# Shaping a nanobody against a DUF551 protein

Our target was a small DUF551 domain-containing protein from Peptoclostridium, or possibly one domain of it. Its site centred on an exposed loop of histidine, proline, tyrosine and acidic residues, flanked by strands and a further acidic patch.

Target sequence: MKTWEMIKAFSENPNLVFINKRLEEDEPSLRLKFMEGILVWTKDGKHPYDSEFTISKRVLNDEWIPEEE

Starting nanobody: QVQLVESGGGLVQAGGSLRLSCAASGFTFSENLMRWYRQAPGKEREWVAAIGGRSDKTYYADSVKGRFTISRDNAKNTVYLQMNSLKPEDTAVYYCNVVLRPGGSSSREYWGQGTQVTVSA

The two are predicted to dock like this:
């Protein structure tokens, strides 16, 4: 789904976890989820990996895959 | 050139306190999340704490929660780890870490040389 669809999905269910399709090949464990009310990149689901999520021009054009259990 | 330099390690008795420092250079410190890891002899490196750049949110491993406090001083480009109520199992080399993602690229990890913390019974 596109970034705007991902944001809409988070507004309906903030417990969702997403994979960034562009980054998946280089960083296959990277996930986007809420932690402590902040949207963060994480590799272990327990703490932020690099930075808090921000909107960039590159991210606006990204595709996202919801993580299934 | 990214550089991370830890200091403040030493020998302390159980129940004691230490404050670790990590001086950072070569990147925009105030915008980037900083982390502390530790590695005990014969064990894998484990995450200890993190502090956000923009939000100043703090994150802790369950094993240190309530005893350790991470903080930062953006004017000094320095992150701290205040370690209280130290236990022998806290004995490890402590590393600070930053992961950079310039322009939304693939990440690049940077580590300091580490500082030894030894907690005697």

The nanobody's 121 residues were numbered sequentially, without an antibody scheme. Every structure and binding effect here was computed, and none was measured.

At the start, the binder's CDR1 met the target loop from His47 to Tyr49. CDR2 reached target Glu36, Ile38 and Glu52, while CDR3 lay against target Tyr49, Asp26, Glu27 and Asp50. Each mutant carried swaps in the binder and was compared with the best design so far, the template.

## Arg54 to Gly and Lys57 to Val

These CDR2 swaps were predicted to leave binding about the same, so the template stayed. Arg54 had only grazed target Glu52 and Thr54, so glycine probably gave up little. Val57 kept the lysine's packing on target Ile38 and added Glu36.

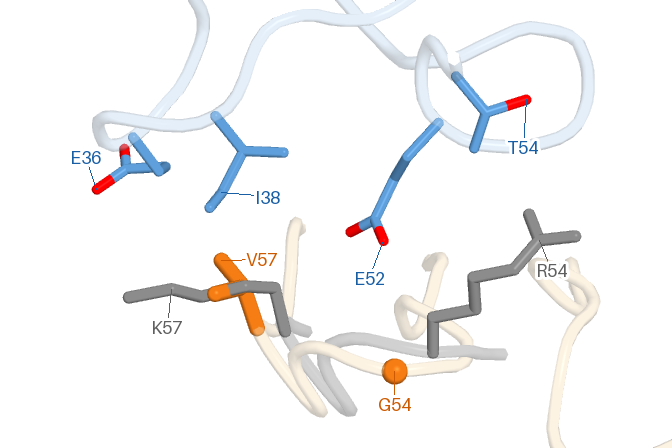
Lys57 to Val and Arg54 to Gly near target Glu36, Ile38, Glu52 and Thr54, with old side chains gray, new ones orange and target residues blue. These views use one predicted model apiece and draw its polar contacts as dashes; a bond that most other predictions lack is treated as absent in the text.

## Gly104 to Glu and Glu109 to Lys

This CDR3 pair was expected to hurt badly and was dropped. Gly104 had hydrogen-bonded through its backbone to target Arg22, and Glu109 had packed against and hydrogen-bonded to target Tyr49. The mutant had no reliable pose. Lost loop flexibility or the charge reversal could have been responsible.

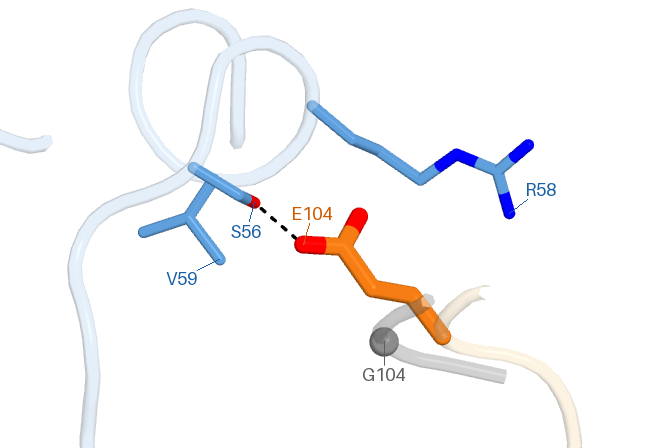
Gly104 to Glu near target Ser56, Arg58 and Val59.

## Gly52 to Leu

This CDR2 swap was predicted to stabilize the complex, and the mutant became the template. Glycine had hardly reached target Glu52, whereas leucine packed against it and against Ile38 and Pro48. Binder Tyr59 also gained a hydrogen bond to the backbone of target Met35. Filling an empty space apparently outweighed the loss of CDR3 backbone bonds to target Arg22 and Arg58.

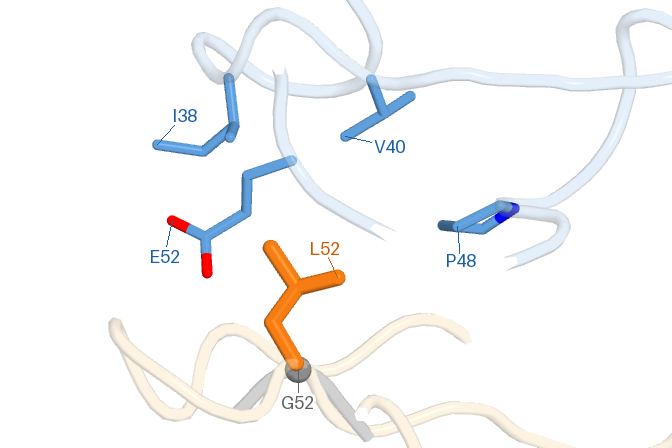
Gly52 to Leu near target Ile38, Val40, Pro48 and Glu52.

## Leu33 to Phe and Tyr59 to Asn

The predicted effect was strongly negative, and neither swap was kept. Leu33 in CDR1 had rested on target Pro48, Asp50 and Ser51, and Tyr59 in CDR2 on target Met35, Glu36 and Pro48. No trustworthy pose emerged. Phenylalanine may have crowded the loop, or asparagine may have been too small to replace a ring.

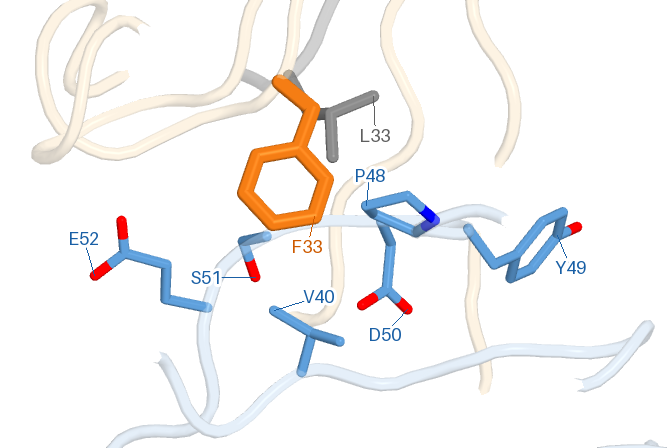
Leu33 to Phe beside target Val40 and the stretch from Pro48 to Glu52.

## Tyr59 to Phe

This mutant was predicted to bind more weakly and was set aside. The ring still lay on target Met35, Glu36 and Pro48, but without its hydroxyl it lost the bond to the Met35 backbone. Binder Leu52 also left target Pro48. Either loss could have mattered in this template.

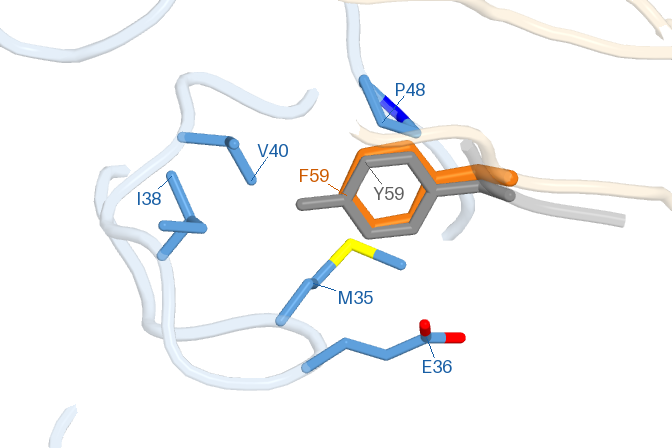
Tyr59 to Phe near target Met35, Glu36, Ile38, Val40 and Pro48.

## Arg54 to Gly and Ser55 to Leu

Together these CDR2 swaps were predicted to destabilize the complex severely, leaving the template in place. Both original residues had hydrogen-bonded to target Glu52 through their backbones, and Ser55 through its hydroxyl too. The mutant could not be placed with confidence. Gly54 had been tolerated earlier, which cast suspicion on leucine without proving it responsible.

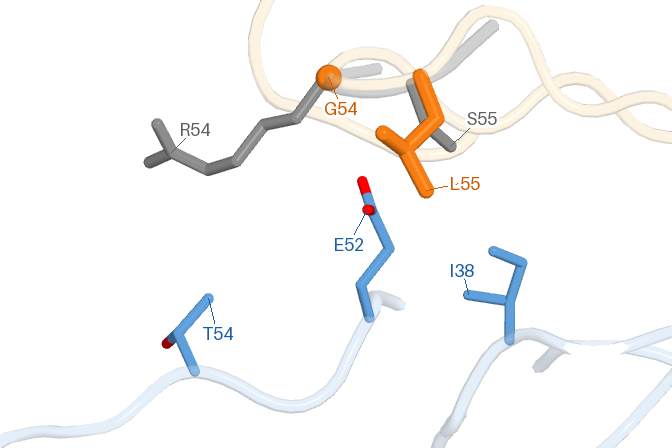
Ser55 to Leu and Arg54 to Gly, laid onto the earlier design's pose, near target Ile38, Glu52 and Thr54.

## Leu33 to Ile and Ser107 to Glu

Much weaker binding was predicted, and the pair was discarded. Ser107 in CDR3 had hydrogen-bonded to target Glu27 and Tyr49. With no dependable pose, we could only infer a cause: glutamate might have been repelled by Glu27, or isoleucine's branching might have spoiled the fit Leu33 had on the target loop.

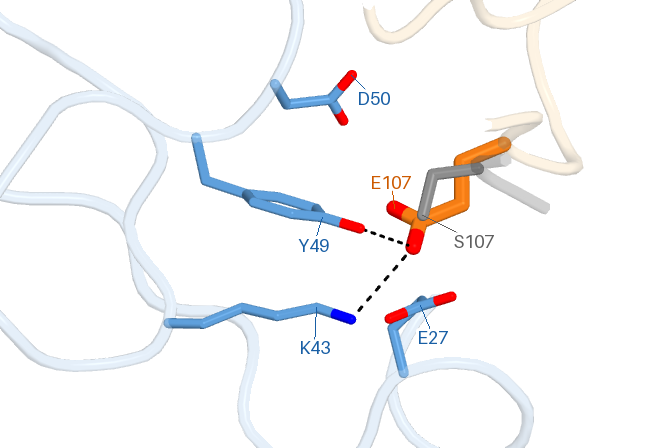
Ser107 to Glu near target Glu27, Lys43, Tyr49 and Asp50.

## Arg35 to Lys and Tyr59 to Phe

This combination was expected to help, and both swaps entered the template. In CDR1, Arg35 had packed on target Tyr49, whereas lysine hydrogen-bonded to that residue's backbone. Phe59 again kept the ring's packing and lost the bond to target Met35. Because Phe59 alone had been unfavorable on the same template, the gain pointed to lysine.

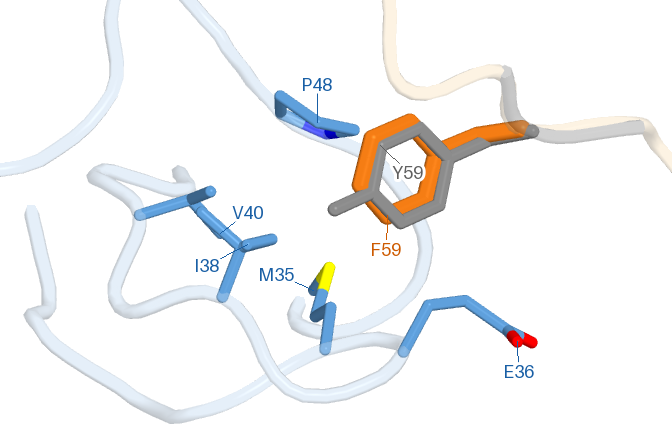
Tyr59 to Phe near target Met35, Glu36, Ile38, Val40 and Pro48.

## Ser106 to Lys and Ser107 to Thr

With these CDR3 swaps the nanobody was predicted to bind more tightly, and both were carried forward. Lys106 traded serine's hydrogen bond to target Asp26 for packing. Thr107 lost the bond to target Tyr49, but held Glu27 through hydroxyl and backbone and packed on both residues. Binder Arg101 gave up its salt bridge to target Glu27 and settled against Trp41. Added packing plausibly helped, though neither swap was tested alone.

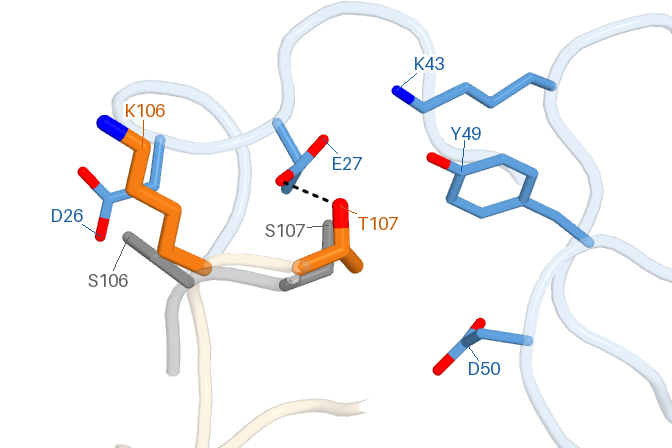
Ser107 to Thr and Ser106 to Lys near target Asp26, Glu27, Lys43, Tyr49 and Asp50.

## Lys35 to Arg

Restoring arginine had a large negative predicted effect, so lysine stayed. Arginine packed on target Tyr49 and bonded to the backbone of Pro48, losing lysine's bond to the Tyr49 backbone. The charge was unchanged, which suggested that lysine's compact tip fitted this loop better than a broad guanidinium group.

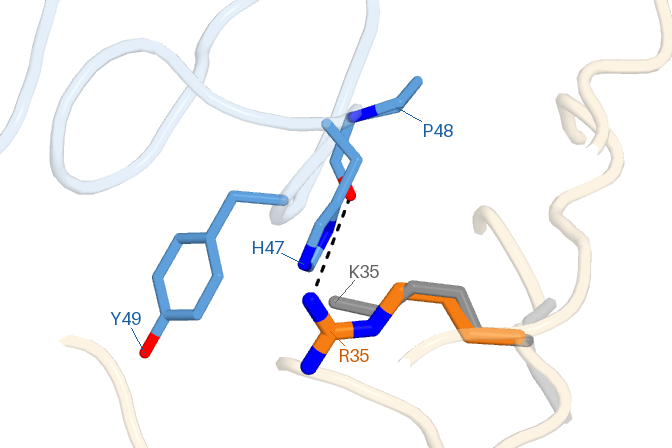
Lys35 to Arg near target His47, Pro48 and Tyr49.

## Leu33 to Ala and Arg54 to Gly

This mutant was expected to hurt binding greatly and was not kept. Ala33 retained target Asp50 but lost Pro48 and Ser51, and Gly54 made no lasting contact. Other binder residues closed in on target His47 and Pro48, while Arg101 left Trp41. Since Arg54 had contributed little contact, shortening Leu33 was the likelier cause.

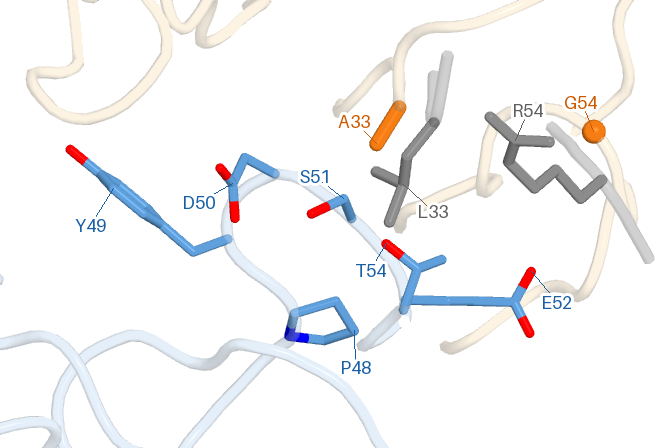
Leu33 to Ala and Arg54 to Gly beside target Pro48 through Glu52, and Thr54.

## Leu33 to Ser and Ala50 to Met

The prediction was a sharply destabilized complex, and the template stood. Ser33 only brushed target Asp50 and Ser51. In CDR2, Met50 packed on target Pro48, which alanine had scarcely reached, but binder Val99 lost target Asp50 and Arg101 lost Trp41. Bulk at position 50 apparently could not replace leucine's packing, and may itself have interfered.

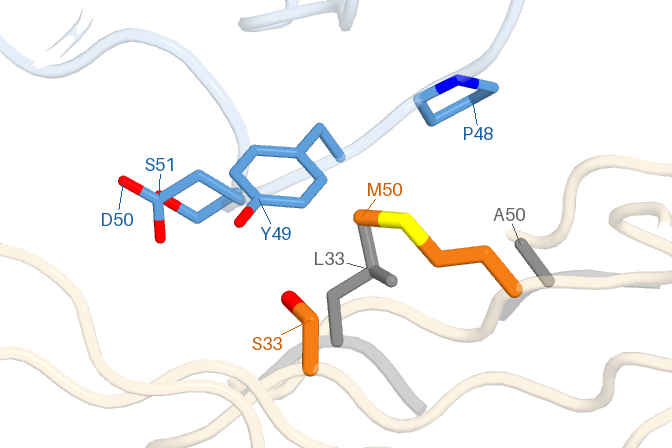
Leu33 to Ser and Ala50 to Met near target Pro48, Tyr49, Asp50 and Ser51.

## Leu33 to Met and Lys106 to Val

The predicted effect was essentially neutral, so the template was unchanged. Methionine, flexible and close to leucine in size, preserved the packing on target Pro48, Asp50 and Ser51. Valine still touched target Asp26, suggesting that position 106 did not need a positive charge.

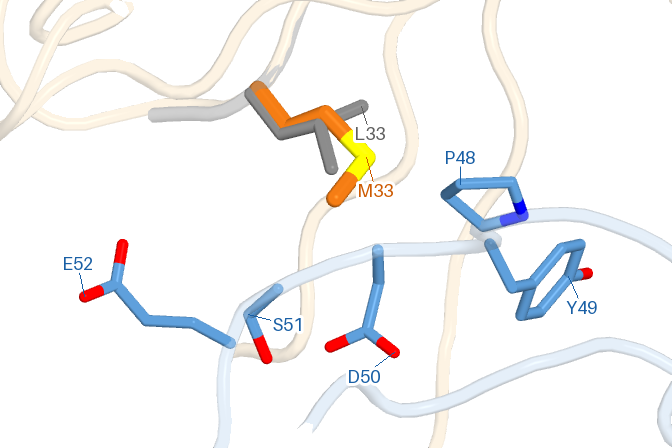
Leu33 to Met beside target Pro48 through Glu52.

## Lys57 to Leu

This swap was expected neither to help nor to hurt, and it was not adopted. Lysine had packed on target Glu36, and leucine packed on Ile38 instead. As with valine earlier, the position seemed to tolerate a hydrophobic side chain without benefiting.

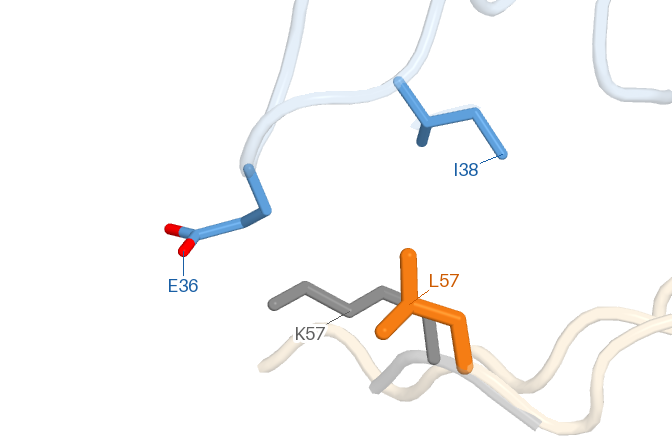
Lys57 to Leu near target Glu36 and Ile38.

## Ala50 to Leu and Phe59 to His

This CDR2 mutant was predicted to bind far more weakly and was rejected. Leu50 pressed on target Pro48 and Tyr49. His59 hydrogen-bonded to target Glu36 and touched Tyr49, abandoning the ring's packing on Met35 and Pro48. Binder Leu33 lost target Pro48 and Val99 lost Tyr49, so the new contacts seemed to come with a shifted, poorer fit.

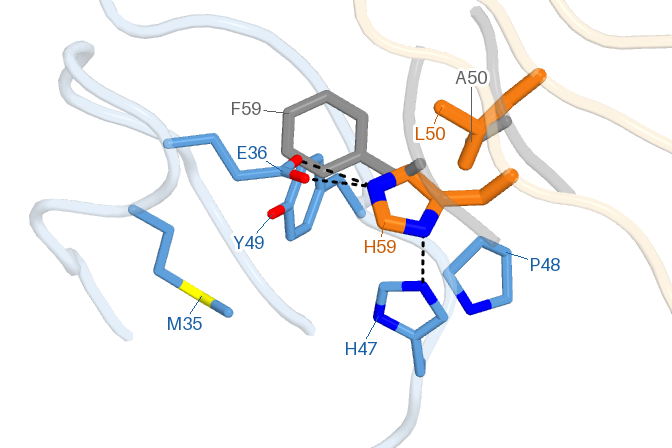
Phe59 to His and Ala50 to Leu near target Met35, Glu36, His47, Pro48 and Tyr49.

## Lys35 to Tyr and Arg101 to Lys

These swaps were expected to hurt considerably, and neither was retained. Tyr35 packed on target Tyr49 and bonded to the backbone of Asp50 instead of Tyr49. In CDR3, Lys101 lost arginine's packing on target Trp41 and its salt bridge to Asp50. Arginine's long, flat end probably suited that aromatic and acidic pair, though Tyr35 could equally have caused the drop.

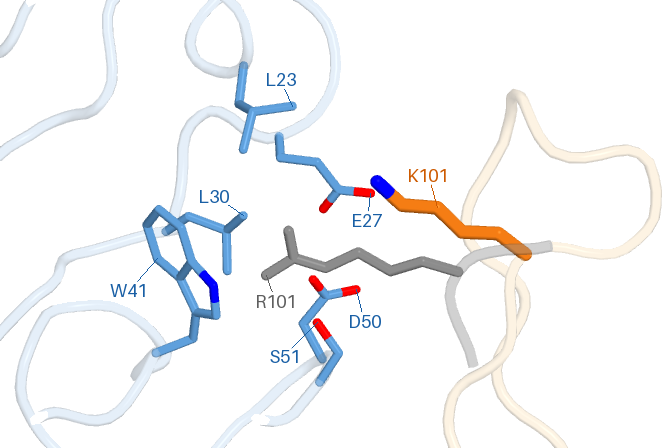
Arg101 to Lys near target Leu23, Glu27, Leu30, Trp41, Asp50 and Ser51.

## Leu52 to Ser

The predicted effect was negative, so leucine remained. Serine merely skimmed target Ile38 and Glu52, where leucine had packed on Glu52, and binder Leu33 lost target Asp50. Like glycine, serine seemed too small for this space.

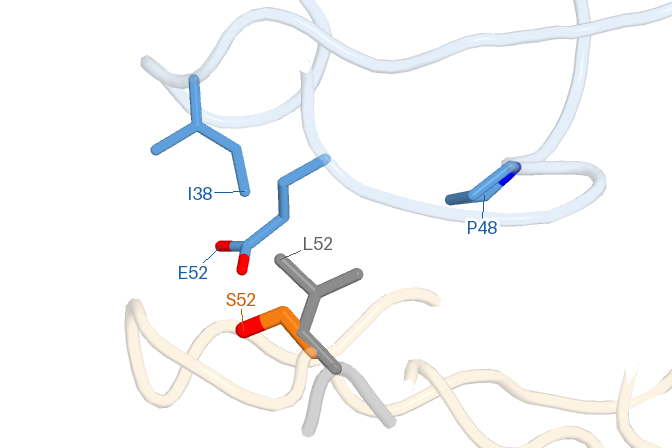
Leu52 to Ser near target Ile38, Pro48 and Glu52.

## The resulting nanobody

The best design carried Arg35 to Lys, Gly52 to Leu, Tyr59 to Phe, Ser106 to Lys and Ser107 to Thr. It was predicted to bind far more tightly than the start, with moderate confidence in the modelled interface.

Final sequence: QVQLVESGGGLVQAGGSLRLSCAASGFTFSENLMKWYRQAPGKEREWVAAILGRSDKTFYADSVKGRFTISRDNAKNTVYLQMNSLKPEDTAVYYCNVVLRPGGSKTREYWGQGTQVTVSA

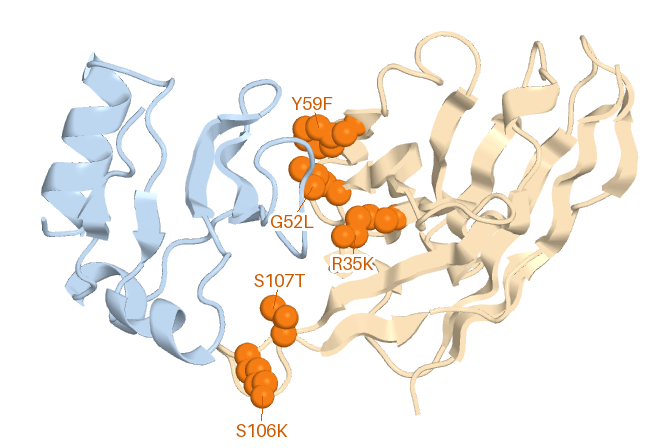
The final complex, with the target pale blue, the binder pale orange and side chains that differ from the start as orange spheres.

## What this target wants from a binder

The predictions favored a close fit around the target loop from Pro48 to Glu52. The clearest preferences were for binder Lys35 over arginine, bonding to the target Tyr49 backbone, and for binder Leu52 over glycine or serine, packing on target Glu52. Binder position 33 appeared to need leucine or methionine, and position 59 a tyrosine or phenylalanine ring over target Met35, Glu36 and Pro48.

In CDR3, the favored design had Arg101 against target Trp41 and Asp50, Thr107 against target Glu27 and Tyr49, and Val99 and Glu109 also on Tyr49. Binder positions 57 and 106 accepted either lysine or a hydrophobic residue.

More tentatively, since the evidence came from paired swaps, the predictions argued against shrinking Leu33, enlarging Ala50, placing a small polar side chain at binder position 59 or putting an acid beside target Glu27. New contacts offered no predicted benefit when they came with the loss of packing on the central loop.